Interviewer: A phenylalanine sits among prolines in a loop at the edge of this site. It belongs to the target, a probable Fe(2+)-trafficking protein from Pseudomonadota, and the binder is a nanobody.

The target sequence: MSRTVFCRKHQQELEGLERPPFPGPAGEDVFNNISRQAWDEWTAHQTRLINEKRLNTMDKEARKYLTEQRTKFLSGDDYDKAEGYVPEKN

The starting nanobody: QVQLQESGGGLVQAGGSLRLSCAASGGIFRLYDMAWFRQAPGKAREFAAGISGADGSTDYEDSVKGRFTISRDNAKNTMYLQMNSLKPEDTAVYYCAAGTSIDTPDLGYEGAYNYWGKGTQVTVSS

Predicted complex (target, then binder):
């Protein structure tokens, strides 16, 4: 699918996702406002955070932490860094 | 990035068995929810079986329950799909998929999977 969205993270028109990455209003927000590029960058970052902090994704505190980090990452706010990733803003 | 490579597809007669493998690289395998999706000619891709990275729980599409078994070997970074009692209706390209599902435990939601293999053809002759 070749739809485009105005990506909130990168502040330009870019290829969007084919469908919401998860159901509900937050998934719809990503679908409408976040590019495939930004989403892929986030999912790679999320995997690094889980690995480096040894998070158990069944744990409520871990899920809360990751959800907060996703919001910060996709909006361009300060977020926790992972080994091997350096955001441009720093 | 996670890379996924399927193998084990082929031609088999109805009633036969096949075992598909999905080798994963480039990430922490035990952290991913993984699934098999399949696409028959002219049809939408559909969920067949999934296995949770968090607790190893499994889910199956109703038409394959009792015939297909999904499993994973974290030491080998490989997921398997054992397909028994195969029917012509099982003919499809089978895709391996992986993702992290912190927002929903629904293994059958295609949108939750970020990484996909190229697929392996399974053909069941009558």
């Amino acid at each position: 699918m070749s739809r485009t969205v105005f990506c909130r993270k990168h502040q330009q028109e870019l290829e969007g996702l084919e469908r919401p990455p998860f159901p509900g209003p937050a998934g719809e927000d990503v679908f409408n406002n976040i590019s495939r590029q930004a989403w892929d960058e986030w999912t790679a970052h999320q995997t690094r955070l889980i690995n480096e902090k040894r998070l158990n994704t069944m744990d409520k505190e871990a899920r809360k932490y990751l959800t907060e980090q996703r919001t910060k990452f996709l909006s361009g706010d300060d977020y926790d860094k992972a080994e091997g990733y350096v955001p441009e803003k720093n | 990035q996670v890379q996924l490579q399927e193998s084990g597809g082929g031609l088999v007669q109805a009633g036969g068995s096949l075992r598909l493998s999905c080798a994963a690289s480039g990430g922490i395998f035990r952290l991913y929810d993984m699934a098999w999706f399949r696409q028959a000619p002219g049809k939408a891709r559909e969920f067949a079986a999934g296995i949770s990275g968090a607790d190893g729980s499994t889910d199956y599409e109703d038409s394959v329950k009792g015939r297909f078994t999904i499993s994973r070997d974290n030491a080998k970074n490989t997921m398997y799909l054992q397909m028994n009692s195969l029917k012509p209706e099982d003919t499809a390209v089978y895709y391996c998929a992986a993702g992290t599902s912190i927002d929903t435990p629904d293994l059958g939601y295609e949108g939750a999977y970020n990484y996909w293999g190229k697929g392996t053809q399974v053909t069941v002759s009558s």

How do they meet?

Designer: Numbering each chain sequentially, that residue is the target's Phe22, in the loop from Arg19 to Pro23. The nanobody's CDR3 spans this loop and the neighboring helices, CDR1 lies near the target's helical Thr47, Ile50 and Asn51, and CDR2 reaches its Met58. All structures and binding changes here come from computation, with nothing measured at the bench.

Interviewer: What does the replacement Y109K do in CDR3?

Designer: It gives a poorer predicted binder. The nanobody's Tyr109 lies against the target's Pro21, Phe22 and Pro23 and hydrogen bonds to the backbone of Pro20. Aromatic rings stack well on prolines, which a flexible, charged lysine probably cannot imitate. The variant has no reliable pose, so its new contacts are unknown.

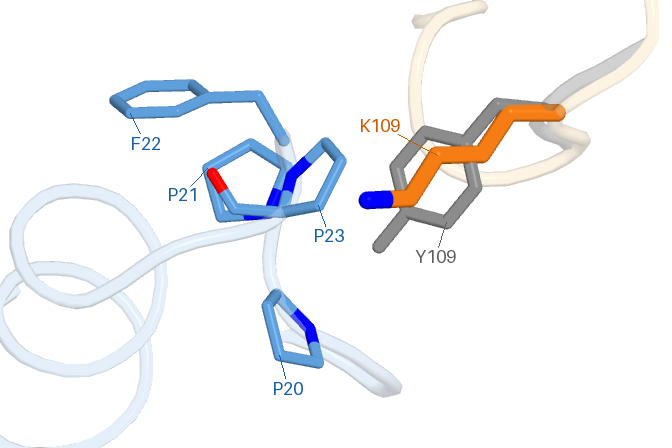
Y109K overlaid on the earlier pose beside target Pro20 to Pro23, with the old side chain gray, the new one orange and target residues blue. Each close-up shows one of several predicted models, with close polar atoms joined by dashes; the text follows the consensus of the predictions, so the two can differ.

Interviewer: And I28P and Y32N in CDR1, with A54G in CDR2 and Y115F in CDR3?

Designer: That variant is a poorer predicted binder, and its placement is uncertain. Originally, the nanobody's Ile28 rests on target Asn51, Tyr32 touches and hydrogen bonds to Thr47, Ala54 meets Met58, and Tyr115 grazes Thr43 and Ala44. Smaller side chains may surrender that contact, but no single replacement can be blamed.

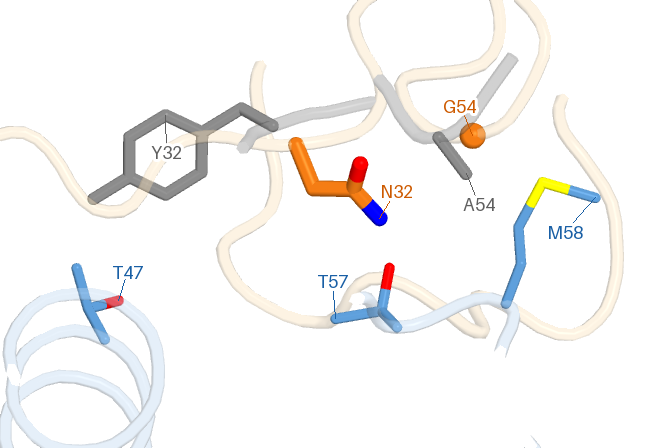
Y32N and A54G overlaid on the earlier pose, with target Thr47, Thr57 and Met58.

Interviewer: What about G111Y in CDR3?

Designer: The result is a poorer predicted binder. The nanobody's Gly111 just brushes the target's Arg19, Pro20 and Pro21. No dependable pose emerges with tyrosine; the ring may lack room, or CDR3 may need glycine's flexibility.

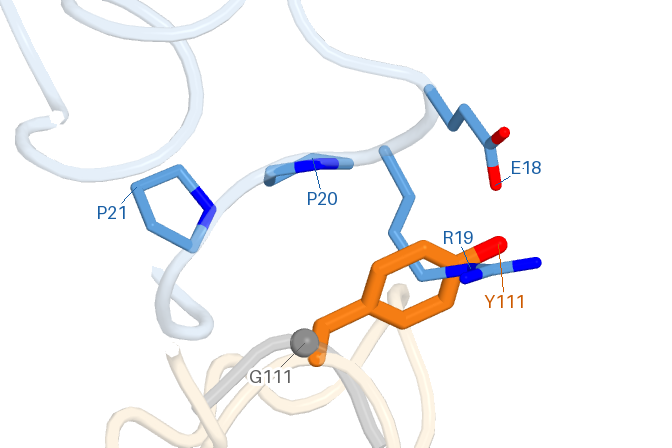
G111Y overlaid on the earlier pose, beside target Glu18 to Pro21.

Interviewer: Suppose G111Y comes with D55N in CDR2, and S101D and D103I in CDR3?

Designer: This too is a poorer predicted binder, with no settled pose. The nanobody's Asp55 hardly meets target Met58 and Ser101 has no consistent partner, but Asp103 lies against Phe22 and forms a salt bridge with Arg70. Isoleucine cannot make that bridge, though G111Y is already unfavorable alone.

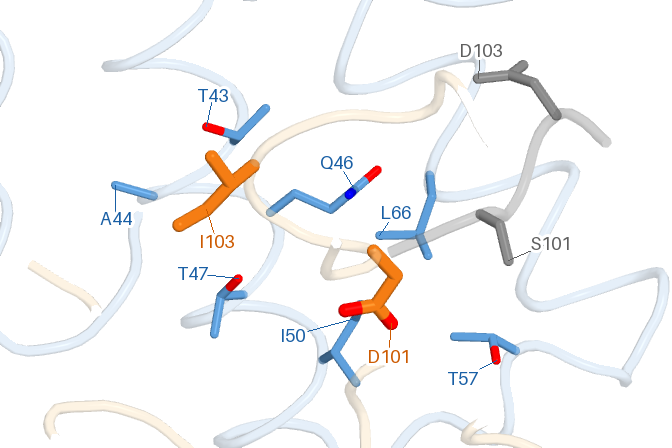
D103I and S101D overlaid on the earlier pose, with target residues including Gln46, Thr47 and Leu66.

Interviewer: How does T100N fare in CDR3?

Designer: It makes a far better predicted binder and becomes the running best. The nanobody's Thr100 hydrogen bonds to target Gln46. Asn100 bonds to Gln46 through its own backbone, and adds hydrogen bonds to Thr47 and the backbone of Thr43. Its amide, both donor and acceptor, seems well suited to this polar helix face. Elsewhere, the nanobody's Tyr109 now nestles against target Pro20 and Glu110 against Arg19, suggesting a snugger CDR3 overall.

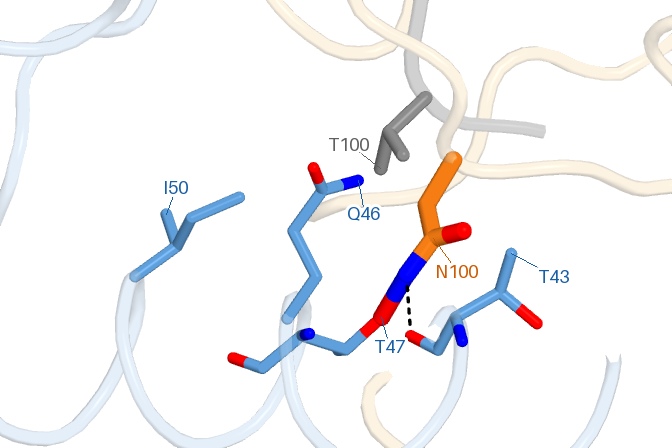
T100N with target Thr43, Gln46, Thr47 and Ile50.

Interviewer: With Asn100 in place, what does R30T do in CDR1?

Designer: A far poorer predicted binder results. In the running best, the nanobody's Arg30 hydrogen bonds to target Asn51. Threonine is probably too short to reach, although the variant's pose is too uncertain to confirm that.

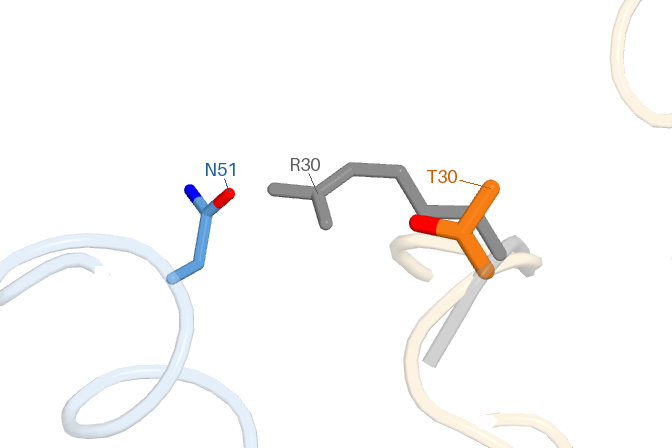
R30T overlaid on the earlier pose, near target Asn51.

Interviewer: What about L31I in CDR1, with I102V, T104I and N114D in CDR3?

Designer: Together they yield a far poorer predicted binder, lacking a reliable pose. The nanobody's Leu31 covers target Thr47, Ile50 and Asn51, while Ile102 fits against Thr57, Arg63 and Leu66. Its Thr104 skims Phe22 and Pro23, and Asn114 hydrogen bonds to Asp40 and Thr43. An aspartate facing Asp40 could be repelled, and the reshaped hydrophobic side chains may fit badly, but these effects cannot be separated.

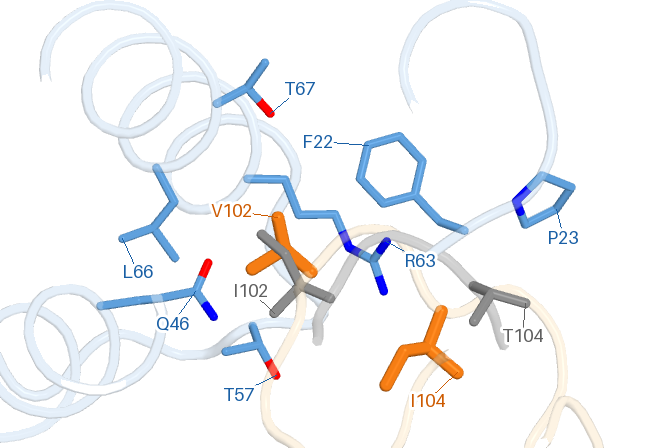
I102V and T104I with target residues including Phe22, Pro23, Thr57 and Leu66.

Interviewer: And I28L in CDR1, S52R and A54S in CDR2, and P105D in CDR3?

Designer: This variant is a better predicted binder, so all these replacements join Asn100 in the running best. The nanobody's Leu28 keeps isoleucine's contacts with target Thr47 and Asn51, and Ser54 stays against Met58. Arg52 grazes Met58, where serine had no regular partner. Asp105 forms a salt bridge with target Arg63, where proline made no lasting contact. That charge pair is a plausible contributor, but it is not isolated.

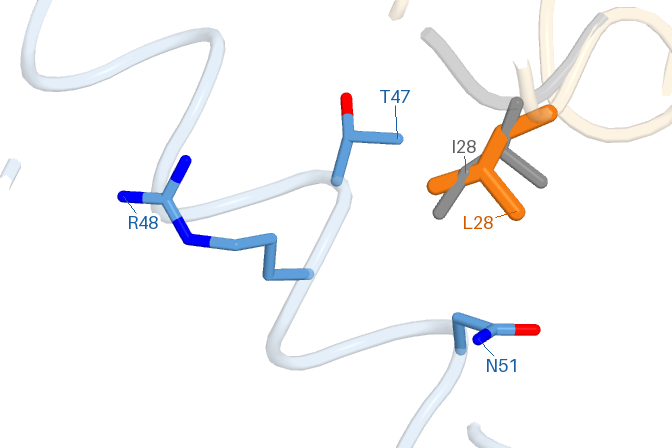
I28L with target Thr47, Arg48 and Asn51.

Interviewer: From there, what does I102T do?

Designer: It leaves a poorer predicted binder. The nanobody's Thr102 still touches target Thr57 but loses isoleucine's contacts with Arg63 and Leu66. A smaller, more polar side chain probably covers this largely nonpolar patch less well.

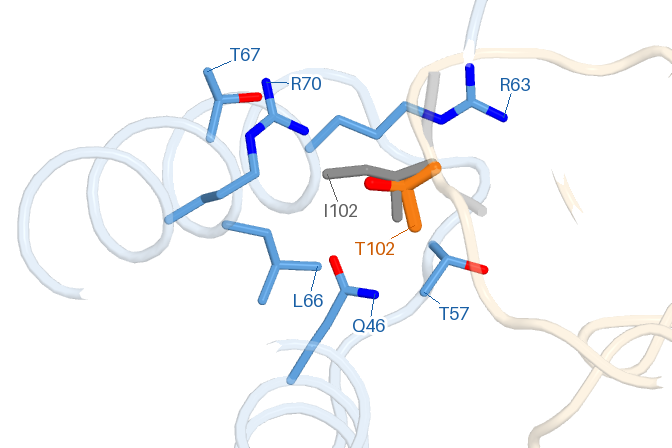
I102T with target residues including Thr57, Arg63 and Leu66.

Interviewer: What happens with R52G?

Designer: Glycine there makes a poorer predicted binder. The nanobody's Arg52 only brushes target Met58, and Gly52 has no persistent contact. So faint a contact hardly explains the drop; glycine might also loosen CDR2.

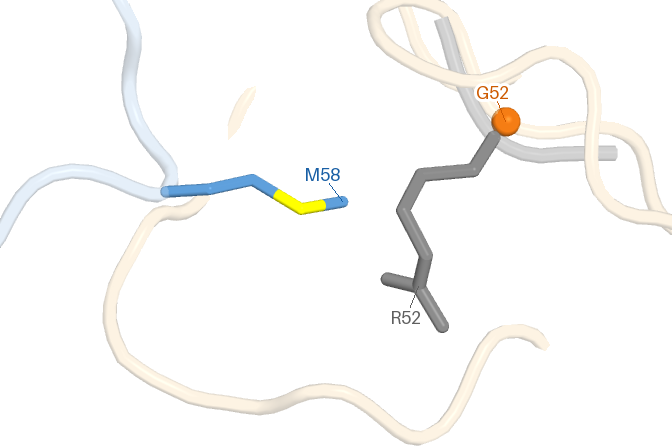
R52G near target Met58.

Interviewer: How about D103P, T104K, D105N and A112I, all in CDR3?

Designer: The combination is a far poorer predicted binder and cannot be placed with confidence. It removes the nanobody's acids that pair with target Arg70 and Arg63, and puts a lysine between those positions, which could make that stretch unwelcome beside the arginines. The nanobody's Thr104 and Ala112 previously made only glancing contact with the proline-rich loop. Each replacement's share is unknown.

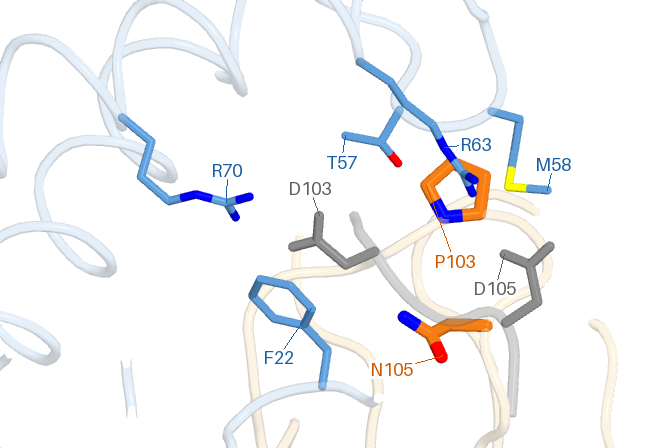
D105N and D103P overlaid on the earlier pose, with target residues including Phe22, Arg63 and Arg70.

Interviewer: And A112E by itself?

Designer: That is a poorer predicted binder. The nanobody's Ala112 and Glu112 both just skim target Pro21, so the contacts do not explain the difference.

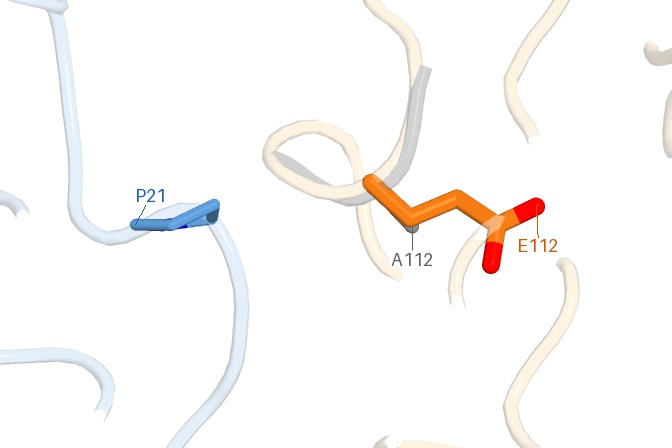
A112E beside target Pro21.

Interviewer: What does E110W do in CDR3?

Designer: With tryptophan, the nanobody is a far poorer predicted binder. Its Glu110 both lies along target Arg19 and forms a salt bridge with it. Trp110 keeps the touch but loses the bridge, and the nanobody's Arg30 also loses its hydrogen bond to target Asn51. The charge seems to matter more than bulk here, perhaps by steadying the whole pose.

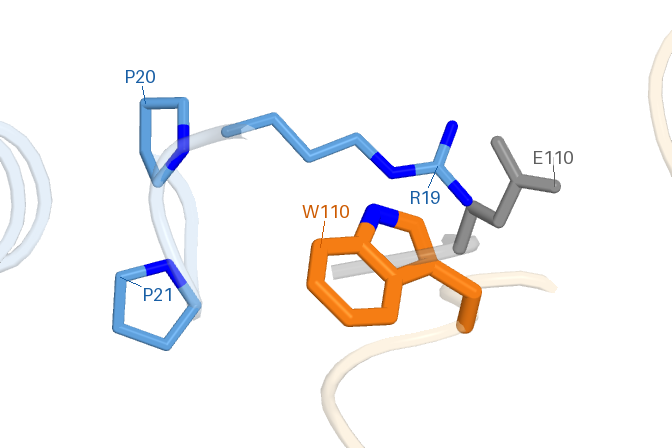
E110W with target Arg19, Pro20 and Pro21.

Interviewer: What about S54R, I102L, D103S and Y109Q together?

Designer: They produce a far poorer predicted binder with no trustworthy pose. The nanobody gives up Tyr109's ring on the target's proline-rich loop and Asp103's charge beside Arg70, while altering the side chains against Met58 and Leu66. Any of these changes could contribute.

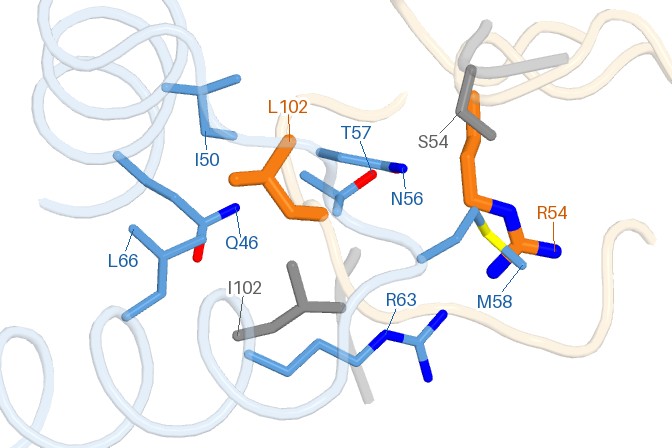
I102L and S54R overlaid on the earlier pose, with target residues including Thr57, Met58, Arg63 and Leu66.

Interviewer: And I102T with T104P, Y109R and G111M?

Designer: Here again is a far poorer predicted binder, its pose unresolved. I102T is unfavorable alone, and the other replacements all face the target's proline-rich loop. Arginine removes the nanobody's aromatic ring there, methionine adds bulk, and proline restricts the backbone, so the costs may accumulate.

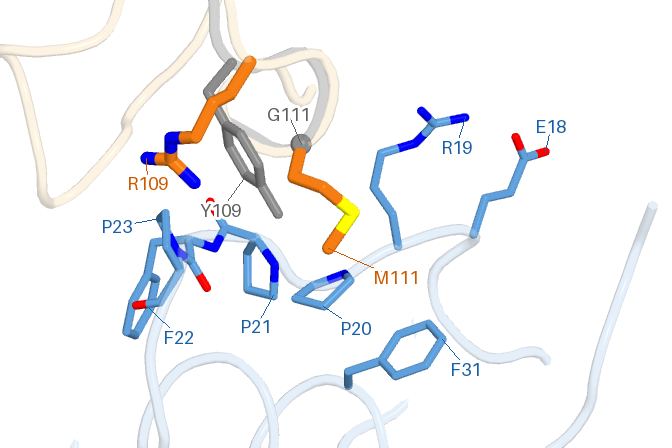
Y109R and G111M overlaid on the earlier pose, with target residues including Arg19 to Pro23.

Interviewer: How does I102L fare alone?

Designer: Leucine gives a poorer predicted binder. The nanobody's Leu102 keeps target Thr57 and gains a backbone hydrogen bond to Arg63, but no longer fits against Arg63 and Leu66. Since leucine and isoleucine are equal in size and similarly hydrophobic, the branching pattern probably matters.

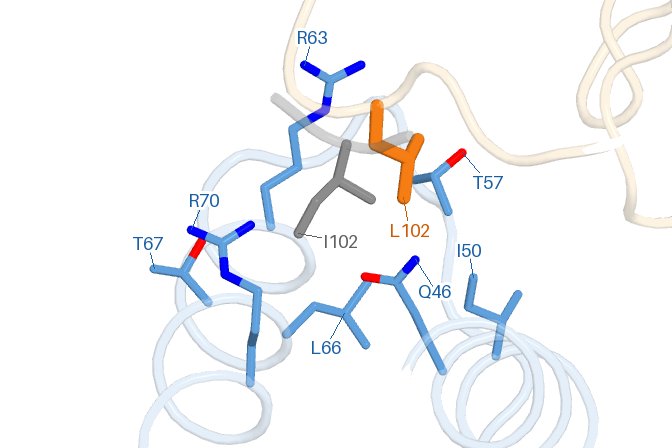
I102L with target residues including Thr57, Arg63 and Leu66.

Interviewer: And I102D?

Designer: Aspartate makes a far poorer predicted binder, without a dependable pose. Although target Arg63 is nearby, the nanobody's Ile102 also covers Thr57 and Leu66, and burying a charge against them is likely costly.

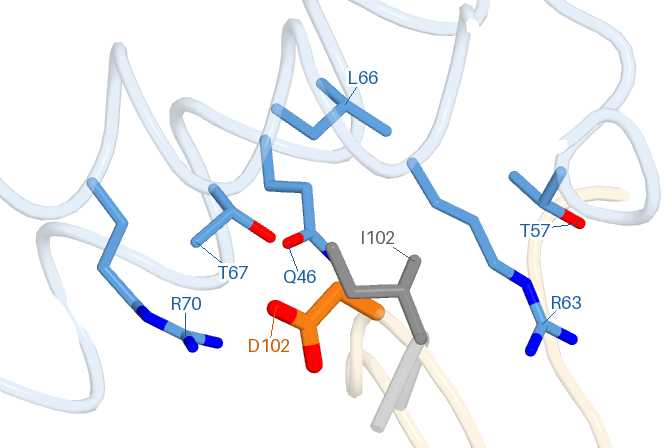
I102D overlaid on the earlier pose, with target residues including Thr57, Arg63, Leu66 and Arg70.

Interviewer: Which design comes out best overall?

Designer: The one carrying I28L, S52R, A54S, T100N and P105D. It is a far better predicted binder than the start, though its modelled interface is only moderately confident.

Its sequence: QVQLQESGGGLVQAGGSLRLSCAASGGLFRLYDMAWFRQAPGKAREFAAGIRGSDGSTDYEDSVKGRFTISRDNAKNTMYLQMNSLKPEDTAVYYCAAGNSIDTDDLGYEGAYNYWGKGTQVTVSS

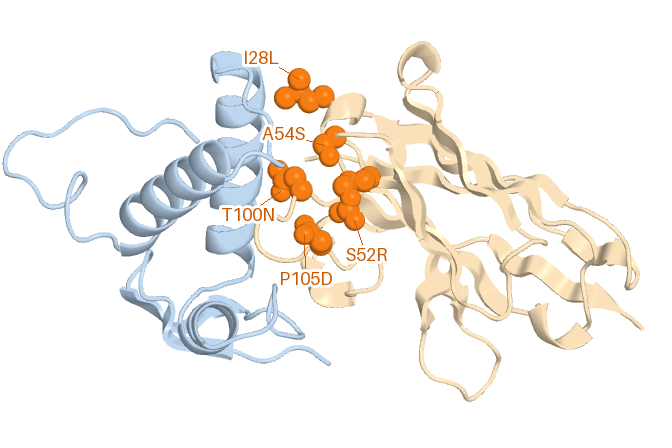
The whole final complex, with the target pale blue, the nanobody pale orange and the side chains that differ from the start as orange spheres.

Interviewer: So what does this target want from a binder?

Designer: The predictions favor a CDR3 that combines close fit with well-placed acids. The nanobody's Tyr109 supplies an aromatic ring for the target's Pro20 to Pro23, and Ile102 suits Thr57, Arg63 and Leu66 better than threonine, leucine or aspartate. Its Glu110, Asp103 and Asp105 answer target Arg19, Arg70 and Arg63, with the clearest evidence for Glu110.

Along the target's polar helix, they favor asparagine at nanobody position 100, although only its backbone bond to Gln46 persists in the final model. The nanobody's Asn114 bonds to Asp40 and Thr43, its long Arg30 reaches Asn51, and Leu28, Leu31 and Tyr32 cover the surface around Thr47.

On the nanobody, the predictions argue against shortening Arg30 or Arg52, putting tyrosine at 111 or glutamate at 112, trading Glu110's charge for bulk, and placing a charge at 102 or a positive one at 109.